Engineer: The target is an MmcQ/YjbR family DNA-binding protein from Rhodobacterales: MTETSDLPMTEDALCAFCDALPGATRSQPFGPGIEVWKIGGKIFALMAPGSGRISVKCADPEFAAMLIETGRAQKAPYLPRGGWISVGFGAQDTDEMAHRLRESHATVRASLPRRVREGLD

The starting antibody Fv, numbered sequentially along each chain, is: VH: EVQLVQSGAEVKKPGESLKISCKGSGYDSMLSFIGWVRQMPGKGLEWMGMILVYFSVARYSPSFQGQVTISADKSITTAYLQWSSLKASDTAMYYCARTLRKGGVWIFDPWGQGTLVTVSS VL: DIVMTQTPLSSPVTLGQPASISCRSSQSLLNEYGNNSLSWLQQRPGQPPRLLIYKASTRASGVPDRFSGSGAGTDFTLKISRVEAEDVGVYYCMQTTQLPFTFGGGTKVEIK

Folding the sequences together gives this model.
């Protein structure tokens, strides 16, 4: 609700949010200590538990650069291509964090072949 | 077409508060900042700061940090510039401008029409 | 802060003659993406600033081709190939390579 949207997500809430996105799967393809969420085989979120940070993709690489250059986000580790950012989810409220997670999921989903998108729940 | 429309001219006395506005249309407020620029009478341009309206994320020039407040109301795509106690030296024209990256650099385009603030006893 | 220095302060020109405005920065304006984050703005009398050139040499939409920008690093130039009456005003360079964003002091172009 509006009240919870003004507070940061907890790590548990963030994981639950990513798990609940349509077609999301969670795994550890880089070994223990890194949680990875995928849709249709492509990463849309990546987090080291306990780090307080999560990596997500922006729809617009220029916007990602703006967030990094203004200090609101950092360059994403492991994901060097443009458009990826690392955000401290303790520094963002729930609405802002949810927006970034939904945007990343939608952006990555849109990059999938139509047959793959249509096979997702 | 992107348009920025600023509130009307203000005549104030030292010590009074003031909040001026910059209402935007025709752009994605989640992807653009609104910047504020001061022009003192007969002087050049000074960047005061900027705000990402949708998320209320503000950045300030060190020269203006603590001197003004930059805020936003995303429901009406409006950025604000506010003083708690005006000084005669605040007499100036204040411009807002859409601030974003284009072609790999930050630009200011378009600009609002300006708000003249006159502070005199 | 990056200091931006413009010369000349005033540029009286005869209609149809060229004008050239210099802008020097205290640090390189080359950003980490390899772009010079330098813009030129025009402020006609009584009007807000208007973007003319960004990325040192790219004309903004609707800007006539008599305006051209050049330069890199710390030294930049705006040229008006043939000054028209509508070009009267103050021209500013602006760096956006790092916060805080900063402007040059301005160059007044006027018809003599």
């Amino acid at each position: 609700m509006t009240e919870t949207s003004d507070l940061p997500m907890t790590e548990d809430a963030l994981c639950a949010f990513c798990d609940a996105l349509p077609g999301a799967t969670r795994s550890q393809p880089f070994g223990p200590g890194i949680e990875v969420w995928k849709i249709g085989g492509k990463i849309f979120a990546l987090m080291a538990p306990g780090s307080g940070r999560i990596s997500v993709k922006c729809a617009d690489p220029e916007f990602a650069a703006m967030l990094i250059e203004t200090g609101r986000a950092q360059k994403a580790p492991y994901l060097p291509r443009g458009g990826w950012i690392s955000v401290g989810f303790g520094a963002q409220d729930t609405d802002e964090m949810a927006h970034r997670l939904r945007e990343s999921h939608a952006t990555v989903r849109a990059s999938l072949p139509r047959r793959v998108r249509e096979g997702l729940d | 077409e992107v348009q920025l429309v600023q509130s009307g001219a203000e005549v104030k006395k030292p010590g009074e508060s003031l909040k001026i506005s910059c209402k935007g249309s025709g752009y994605d407020s989640m992807l653009s900042f609104i910047g504020w620029v001061r022009q003192m009478p007969g002087k050049g341009l000074e960047w005061m700061g900027m705000i990402l309206v949708y998320f209320s994320v503000a950045r300030y020039s060190p020269s203006f940090q603590g001197q003004v407040t930059i805020s936003a109301d995303k429901s009406i795509t409006t950025a604000y510039l506010q003083w708690s106690s005006l000084k005669a030296s605040d007499t100036a024209m204040y411009y807002c401008a859409r601030t974003l990256r284009k072609g790999g650099v930050w630009i200011f385009d378009p600009w609002g029409q300006g708000t003249l603030v006159t502070v005199s006893s | 802060d990056i200091v931006m220095t413009q010369t000349p302060l005033s540029s009286p020109v005869t209609l149809g003659q060229p004008a050239s405005i210099s802008c020097r920065s205290s640090q390189s304006l080359l950003n980490e993406y390899g772009n010079n984050s330098l813009s030129w703005l025009q402020q006609r009398p009584g009007q807000p600033p208007r973007l003319l050139i960004y990325k040192a040499s790219t004309r903004a939409s609707g800007v006539p081709d008599r305006f051209s920008g050049s330069g890199a690093g710390t030294d930049f130039t705006l040229k008006i190939s043939r000054v028209e009456a509508e070009d009267v005003g103050v021209y500013y360079c602006m760096q956006t390579t790092q916060l805080p964003f900063t402007f040059g002091g301005g160059t007044k172009v006027e018809i003599k």

Analyst: All structures and outcomes here are model predictions, untested by experiment.

Engineer: If heavy-chain F55K and R101S and light-chain Y33L were made, would predicted binding suffer?

Analyst: Yes, severely. Heavy-chain F55 rests against target E96 and H99, while heavy-chain R101 forms salt bridges with target E62 and E69. Light-chain Y33 only grazes the target. The variant has no reliable pose, so losing the ring and salt bridges is only a plausible cause.

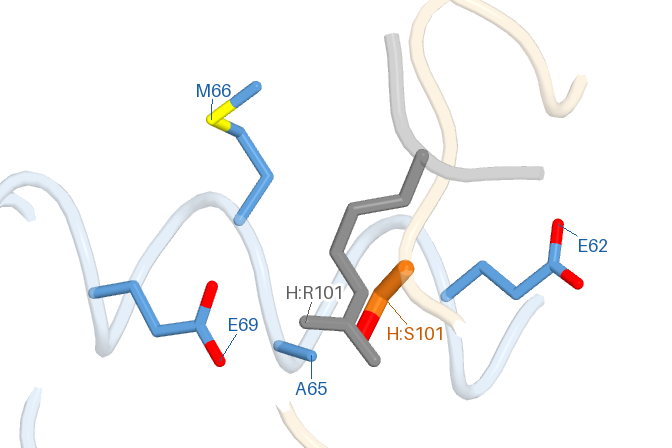
Heavy-chain R101S, with the old side chain gray, the new one orange, and target E62, A65, M66 and E69 blue. In every panel, a dashed line is a polar contact in that particular model; the discussion ignores those that don't recur across predictions.

Engineer: So if I introduce heavy-chain G104Y, does predicted binding go down?

Analyst: No, it holds about steady. The glycine backbone hydrogen-bonds to target E62, whereas the tyrosine meets target A91 in a different pose. The starting design remains the reference.

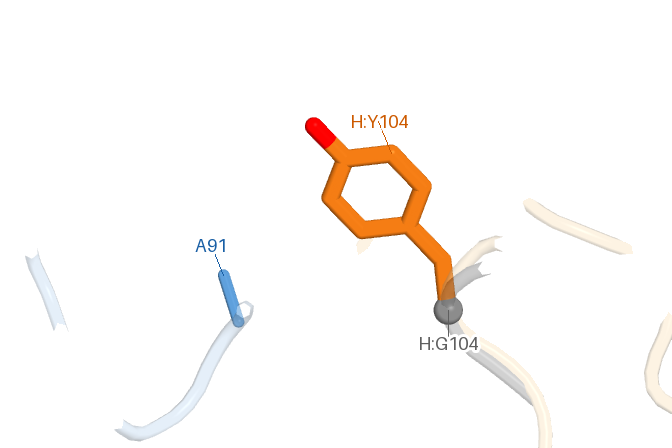
Heavy-chain G104Y near target A91, with the old binder laid onto the new pose.

Engineer: Could heavy-chain F33L, L52W and G104N give a tighter hold?

Analyst: No, the modelled hold is looser. Heavy-chain F33 covers target M66 and T70, and heavy-chain L52 meets target F63. Shrinking one and enlarging the other may spoil that fit, but the new pose is uncertain and no edit is isolated.

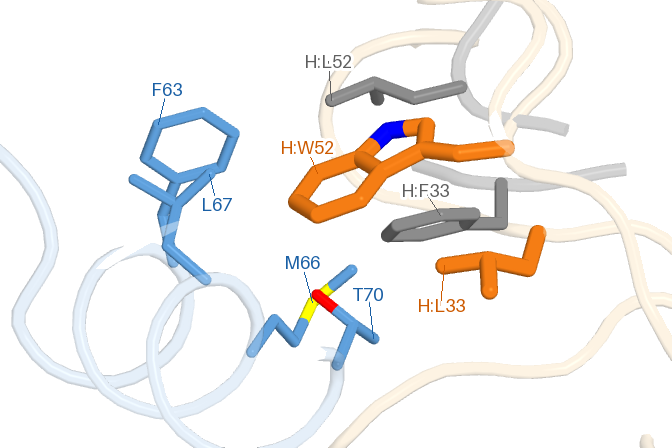
Heavy-chain L52W and F33L with target F63, M66, L67 and T70.

Engineer: Are heavy-chain L31K and F33P bad news?

Analyst: Yes, predicted binding suffers badly, with no dependable pose. Lysine puts a charge where leucine touches target F63. Proline removes the ring lying on target M66 and T70 and may distort the binder's loop.

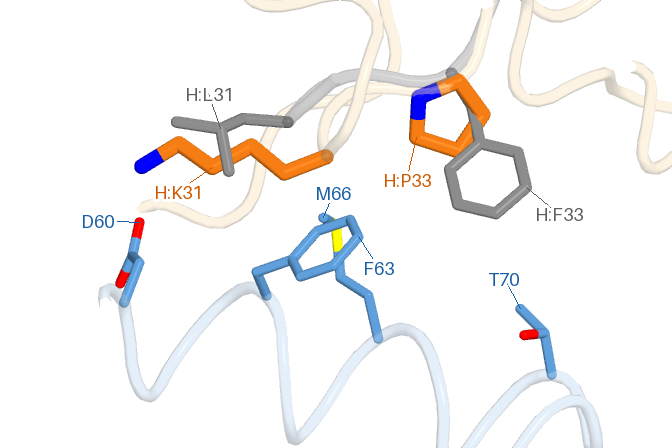
Heavy-chain L31K and F33P laid onto the earlier pose, with target D60, F63, M66 and T70.

Engineer: Do heavy-chain M50Q and L52M with light-chain E32W do anything at all?

Analyst: Yes, they greatly weaken computed binding. Heavy-chain M50 skims target T70, heavy-chain L52 contacts target F63, and light-chain E32 pairs with target K75 despite sitting near acidic target E69. Tryptophan cannot keep that salt bridge, but without a trustworthy pose the cause stays open.

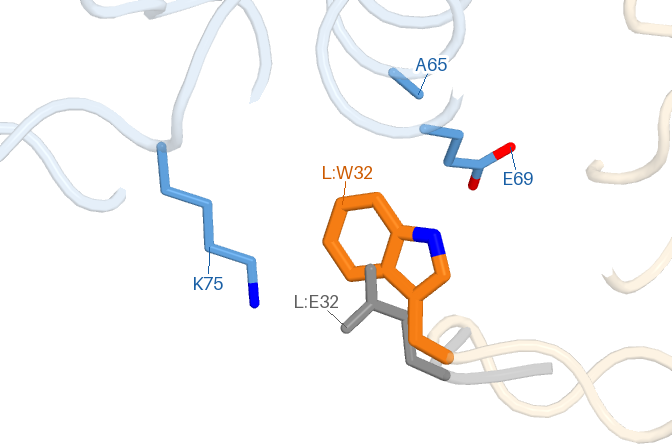
Light-chain E32W laid onto the earlier pose, with target A65, E69 and K75.

Engineer: If heavy-chain Y54R were made, would predicted binding suffer?

Analyst: No, it would improve, and this becomes the reference. The tyrosine in CDR-H2 has no consistent partner, while arginine forms a salt bridge with target D95. Heavy-chain framework K74 also gains one with that aspartate, though light-chain L99 loses contact with target T70. Positive charge seems to suit this acidic spot.

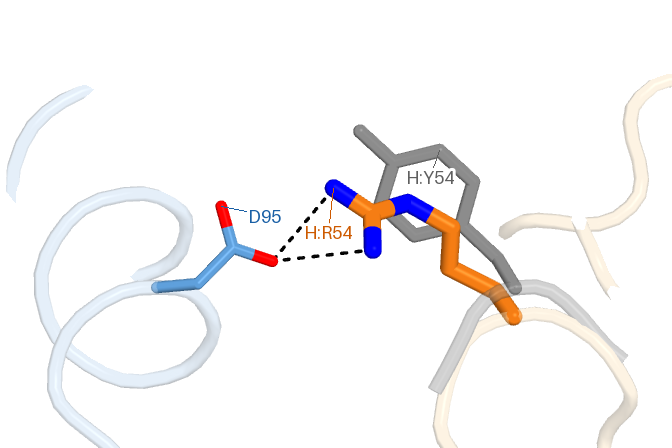
Heavy-chain Y54R with target D95.

Engineer: If I introduce heavy-chain S32N, does modelled binding go down?

Analyst: Yes, it drops. The serine only brushes target M66, and the variant cannot be placed reliably, so the contacts don't explain it.

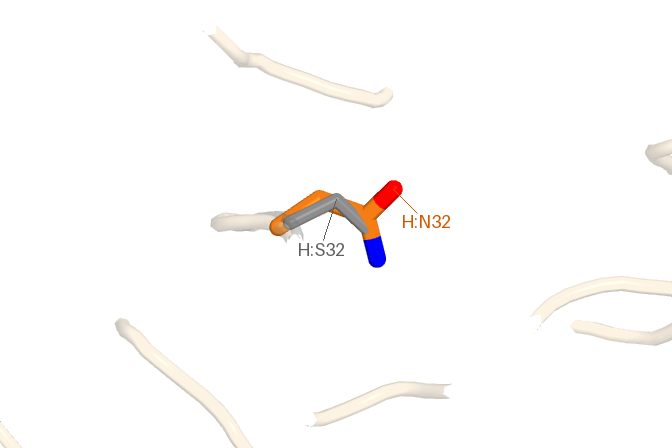
Heavy-chain S32N, with no target residue close enough to draw.

Engineer: Could heavy-chain L52Y tighten the hold?

Analyst: No, a looser hold is predicted, with an uncertain pose. Leucine sits against target F63, and a bulkier ring bearing a hydroxyl may fit that nonpolar contact less well.

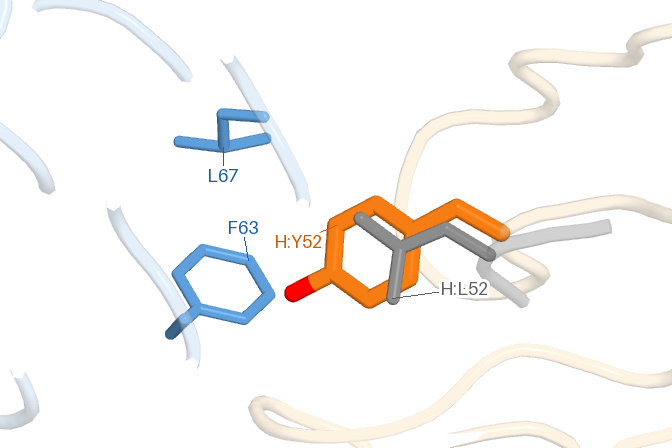
Heavy-chain L52Y with target F63 and L67.

Engineer: Are heavy-chain M30V and light-chain E32D bad news?

Analyst: No, good news: predicted binding rises, and both join the reference. Methionine leans on target H99, whereas valine just grazes it and target F63. The shorter aspartate gives up the salt bridge to target K75, while light-chain Y33 settles against target A65. Both edited residues touch less, so the contacts don't readily explain the gain.

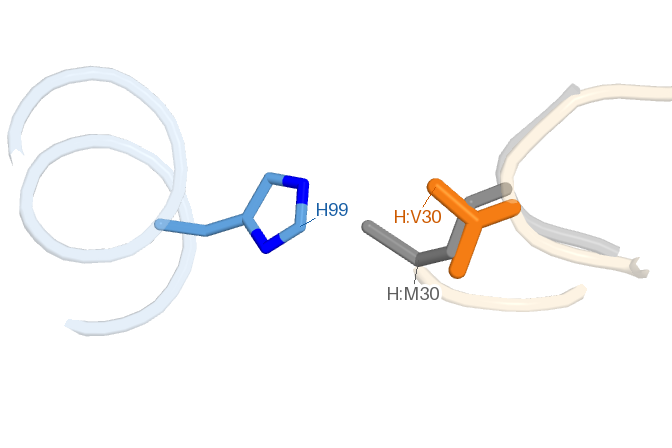
Heavy-chain M30V with target H99.

Engineer: Does light-chain L99K do anything?

Analyst: Yes, it sharply weakens predicted binding. In the reference, this CDR-L3 leucine again touches target T70. The variant has no clear pose, but partly burying a charge there could be costly.

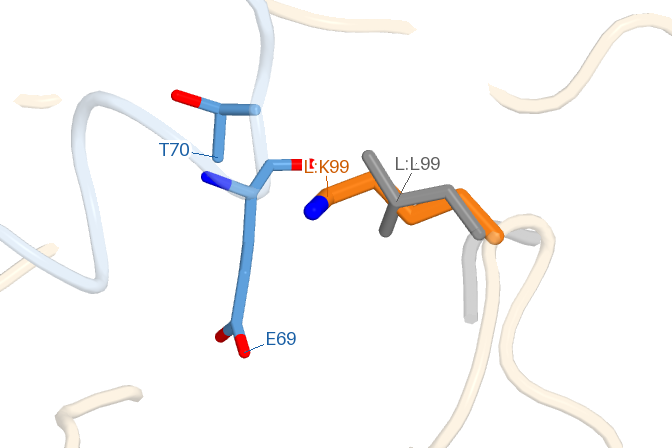
Light-chain L99K laid onto the earlier pose, with target E69 and T70.

Engineer: Would computed binding suffer with heavy-chain S32N and G103E?

Analyst: Yes, heavily, and no reliable pose emerges. The serine has no stable contact, while the glycine backbone hydrogen-bonds to target E62, which glutamate might repel. Heavy-chain S32N is already unfavorable alone, so both may contribute.

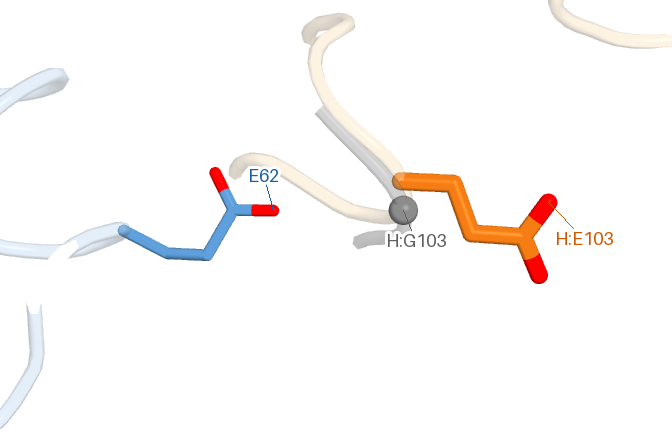
Heavy-chain G103E with target E62.

Engineer: If I introduce heavy-chain R54Y, V57I and L100I, does predicted binding go down?

Analyst: No, it stays about level, and the reference stands. The isoleucines keep the respective contacts with target R72 and M66. Tyrosine drops the salt bridge to target D95, and heavy-chain R59 loses its packing against target T70 and nears the like-charged target R72. Either the bridge is dispensable here or the other edits compensate.

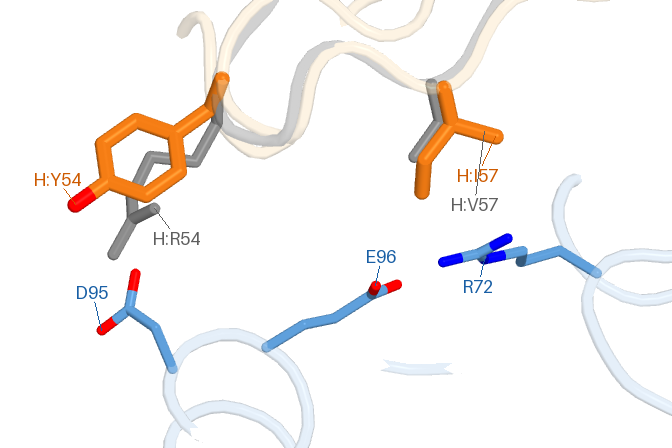
Heavy-chain V57I and R54Y with target R72, D95 and E96.

Engineer: Could heavy-chain V30M, R54Y and G103S give a tighter hold?

Analyst: No, the expected hold is looser. Methionine regains its contact with target H99, tyrosine loses the bridge to target D95, and serine keeps the backbone hydrogen bond to target E62. Either reversion, or the loss of glycine's flexibility, could be responsible.

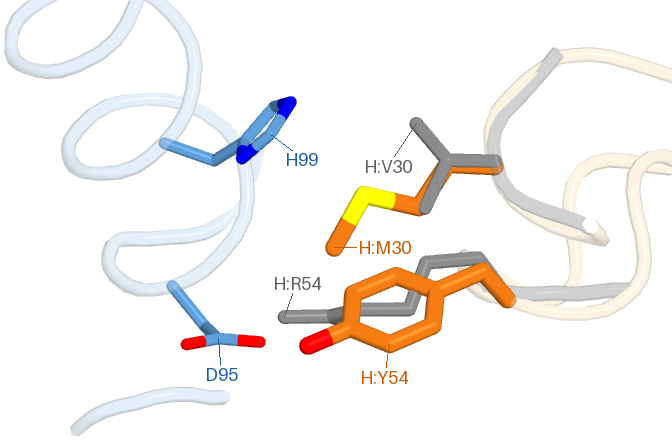
Heavy-chain V30M and R54Y with target D95 and H99.

Engineer: Are heavy-chain F33M and V57P with light-chain L99P bad news?

Analyst: Yes, modelled binding falls steeply. The original residues lie against target M66, R72 and T70, respectively. The new pose is unresolved, but losing a ring and constraining two loops with proline could disturb all three contacts.

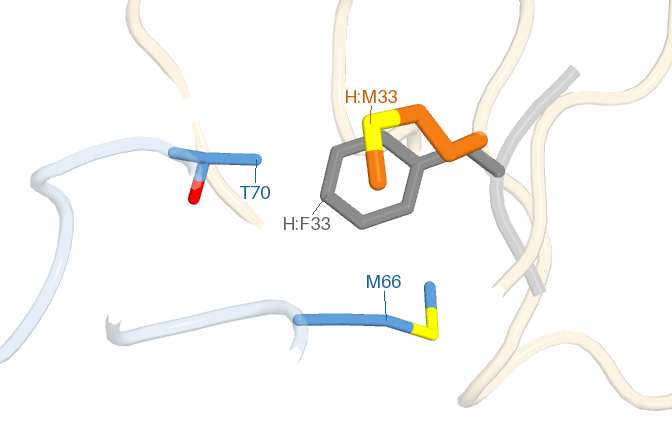
Heavy-chain F33M with target M66 and T70.

Engineer: Do heavy-chain R101W and G104Y with light-chain L99S change anything?

Analyst: Yes, they greatly weaken predicted binding, leaving no dependable pose. Tryptophan cannot replace arginine's salt bridges to target E62 and E69, and serine offers target T70 less surface than leucine. Heavy-chain G104Y is neutral alone in an earlier round, which casts suspicion on the other two.

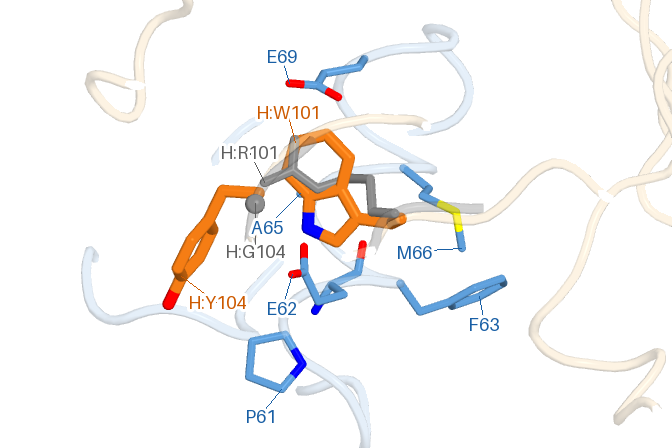
Heavy-chain R101W and G104Y laid onto the earlier pose, with target E62, F63, A65, M66 and E69.

Engineer: If heavy-chain L31N and V57I and light-chain T97L were made, would predicted binding suffer?

Analyst: No, it would improve, and all three enter the reference. Asparagine keeps the contact with target F63, isoleucine keeps target R72, and light-chain position 97 has no steady partner either way. Heavy-chain R59 approaches target R72 and stops packing against target T70, while light-chain Y33 loses its packing with target A65. These contacts don't account for the gain.

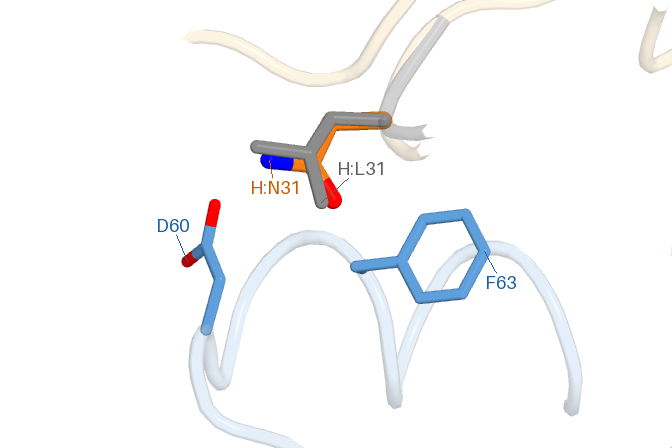
Heavy-chain L31N with target D60 and F63.

Engineer: If I introduce heavy-chain R101W and W106V, does computed binding go down?

Analyst: Yes, it drops a long way. The arginine bridges target E62 and E69, while the original tryptophan covers target M66 and T70 and hydrogen-bonds to target E69. The variant's placement is uncertain, but it probably loses both charge pairing and packing in CDR-H3.

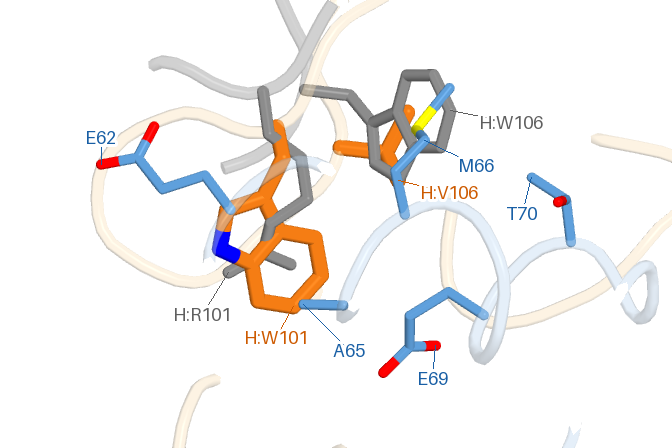
Heavy-chain R101W and W106V with target E62, A65, M66, E69 and T70.

Engineer: Which design comes out best?

Analyst: The one carrying heavy-chain M30V, L31N, Y54R and V57I with light-chain E32D and T97L. It is predicted to bind far better than the start, with moderate confidence in its interface: VH: EVQLVQSGAEVKKPGESLKISCKGSGYDSVNSFIGWVRQMPGKGLEWMGMILVRFSIARYSPSFQGQVTISADKSITTAYLQWSSLKASDTAMYYCARTLRKGGVWIFDPWGQGTLVTVSS VL: DIVMTQTPLSSPVTLGQPASISCRSSQSLLNDYGNNSLSWLQQRPGQPPRLLIYKASTRASGVPDRFSGSGAGTDFTLKISRVEAEDVGVYYCMQTLQLPFTFGGGTKVEIK

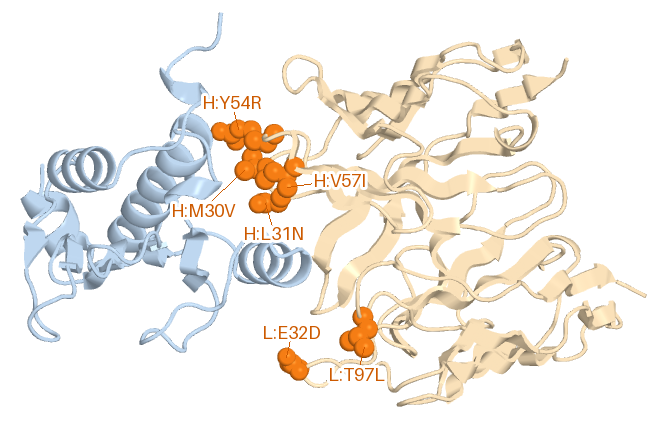
The final complex, with the target pale blue, the binder pale orange and side chains that differ from the start as orange spheres.

Engineer: What does this target want from a binder?

Analyst: The predictions favor nonpolar packing along the target helix bearing F63, M66 and T70, with positive charges facing nearby acids. Aromatic heavy-chain F33 and W106 supply that packing, along with heavy-chain L52 and L100 and light-chain L99. Heavy-chain R101 pairs with target E62 and E69, and the backbones of heavy-chain G103 and G104 hydrogen-bond to target E62.

Alongside, they favor a ring at heavy-chain 55 against target E96 and H99, a branched nonpolar residue at heavy-chain 57 against target R72, and arginine at heavy-chain 54. In the final model that arginine hydrogen-bonds to target H99, while heavy-chain K74 bridges target D95.

Single edits argue against lysine at light-chain 99, tyrosine at heavy-chain 52 and asparagine at heavy-chain 32. The predictions also disfavor prolines at contact positions, an acid beside target E62, and replacing heavy-chain F33, R101 or W106, though those lessons come from combined edits.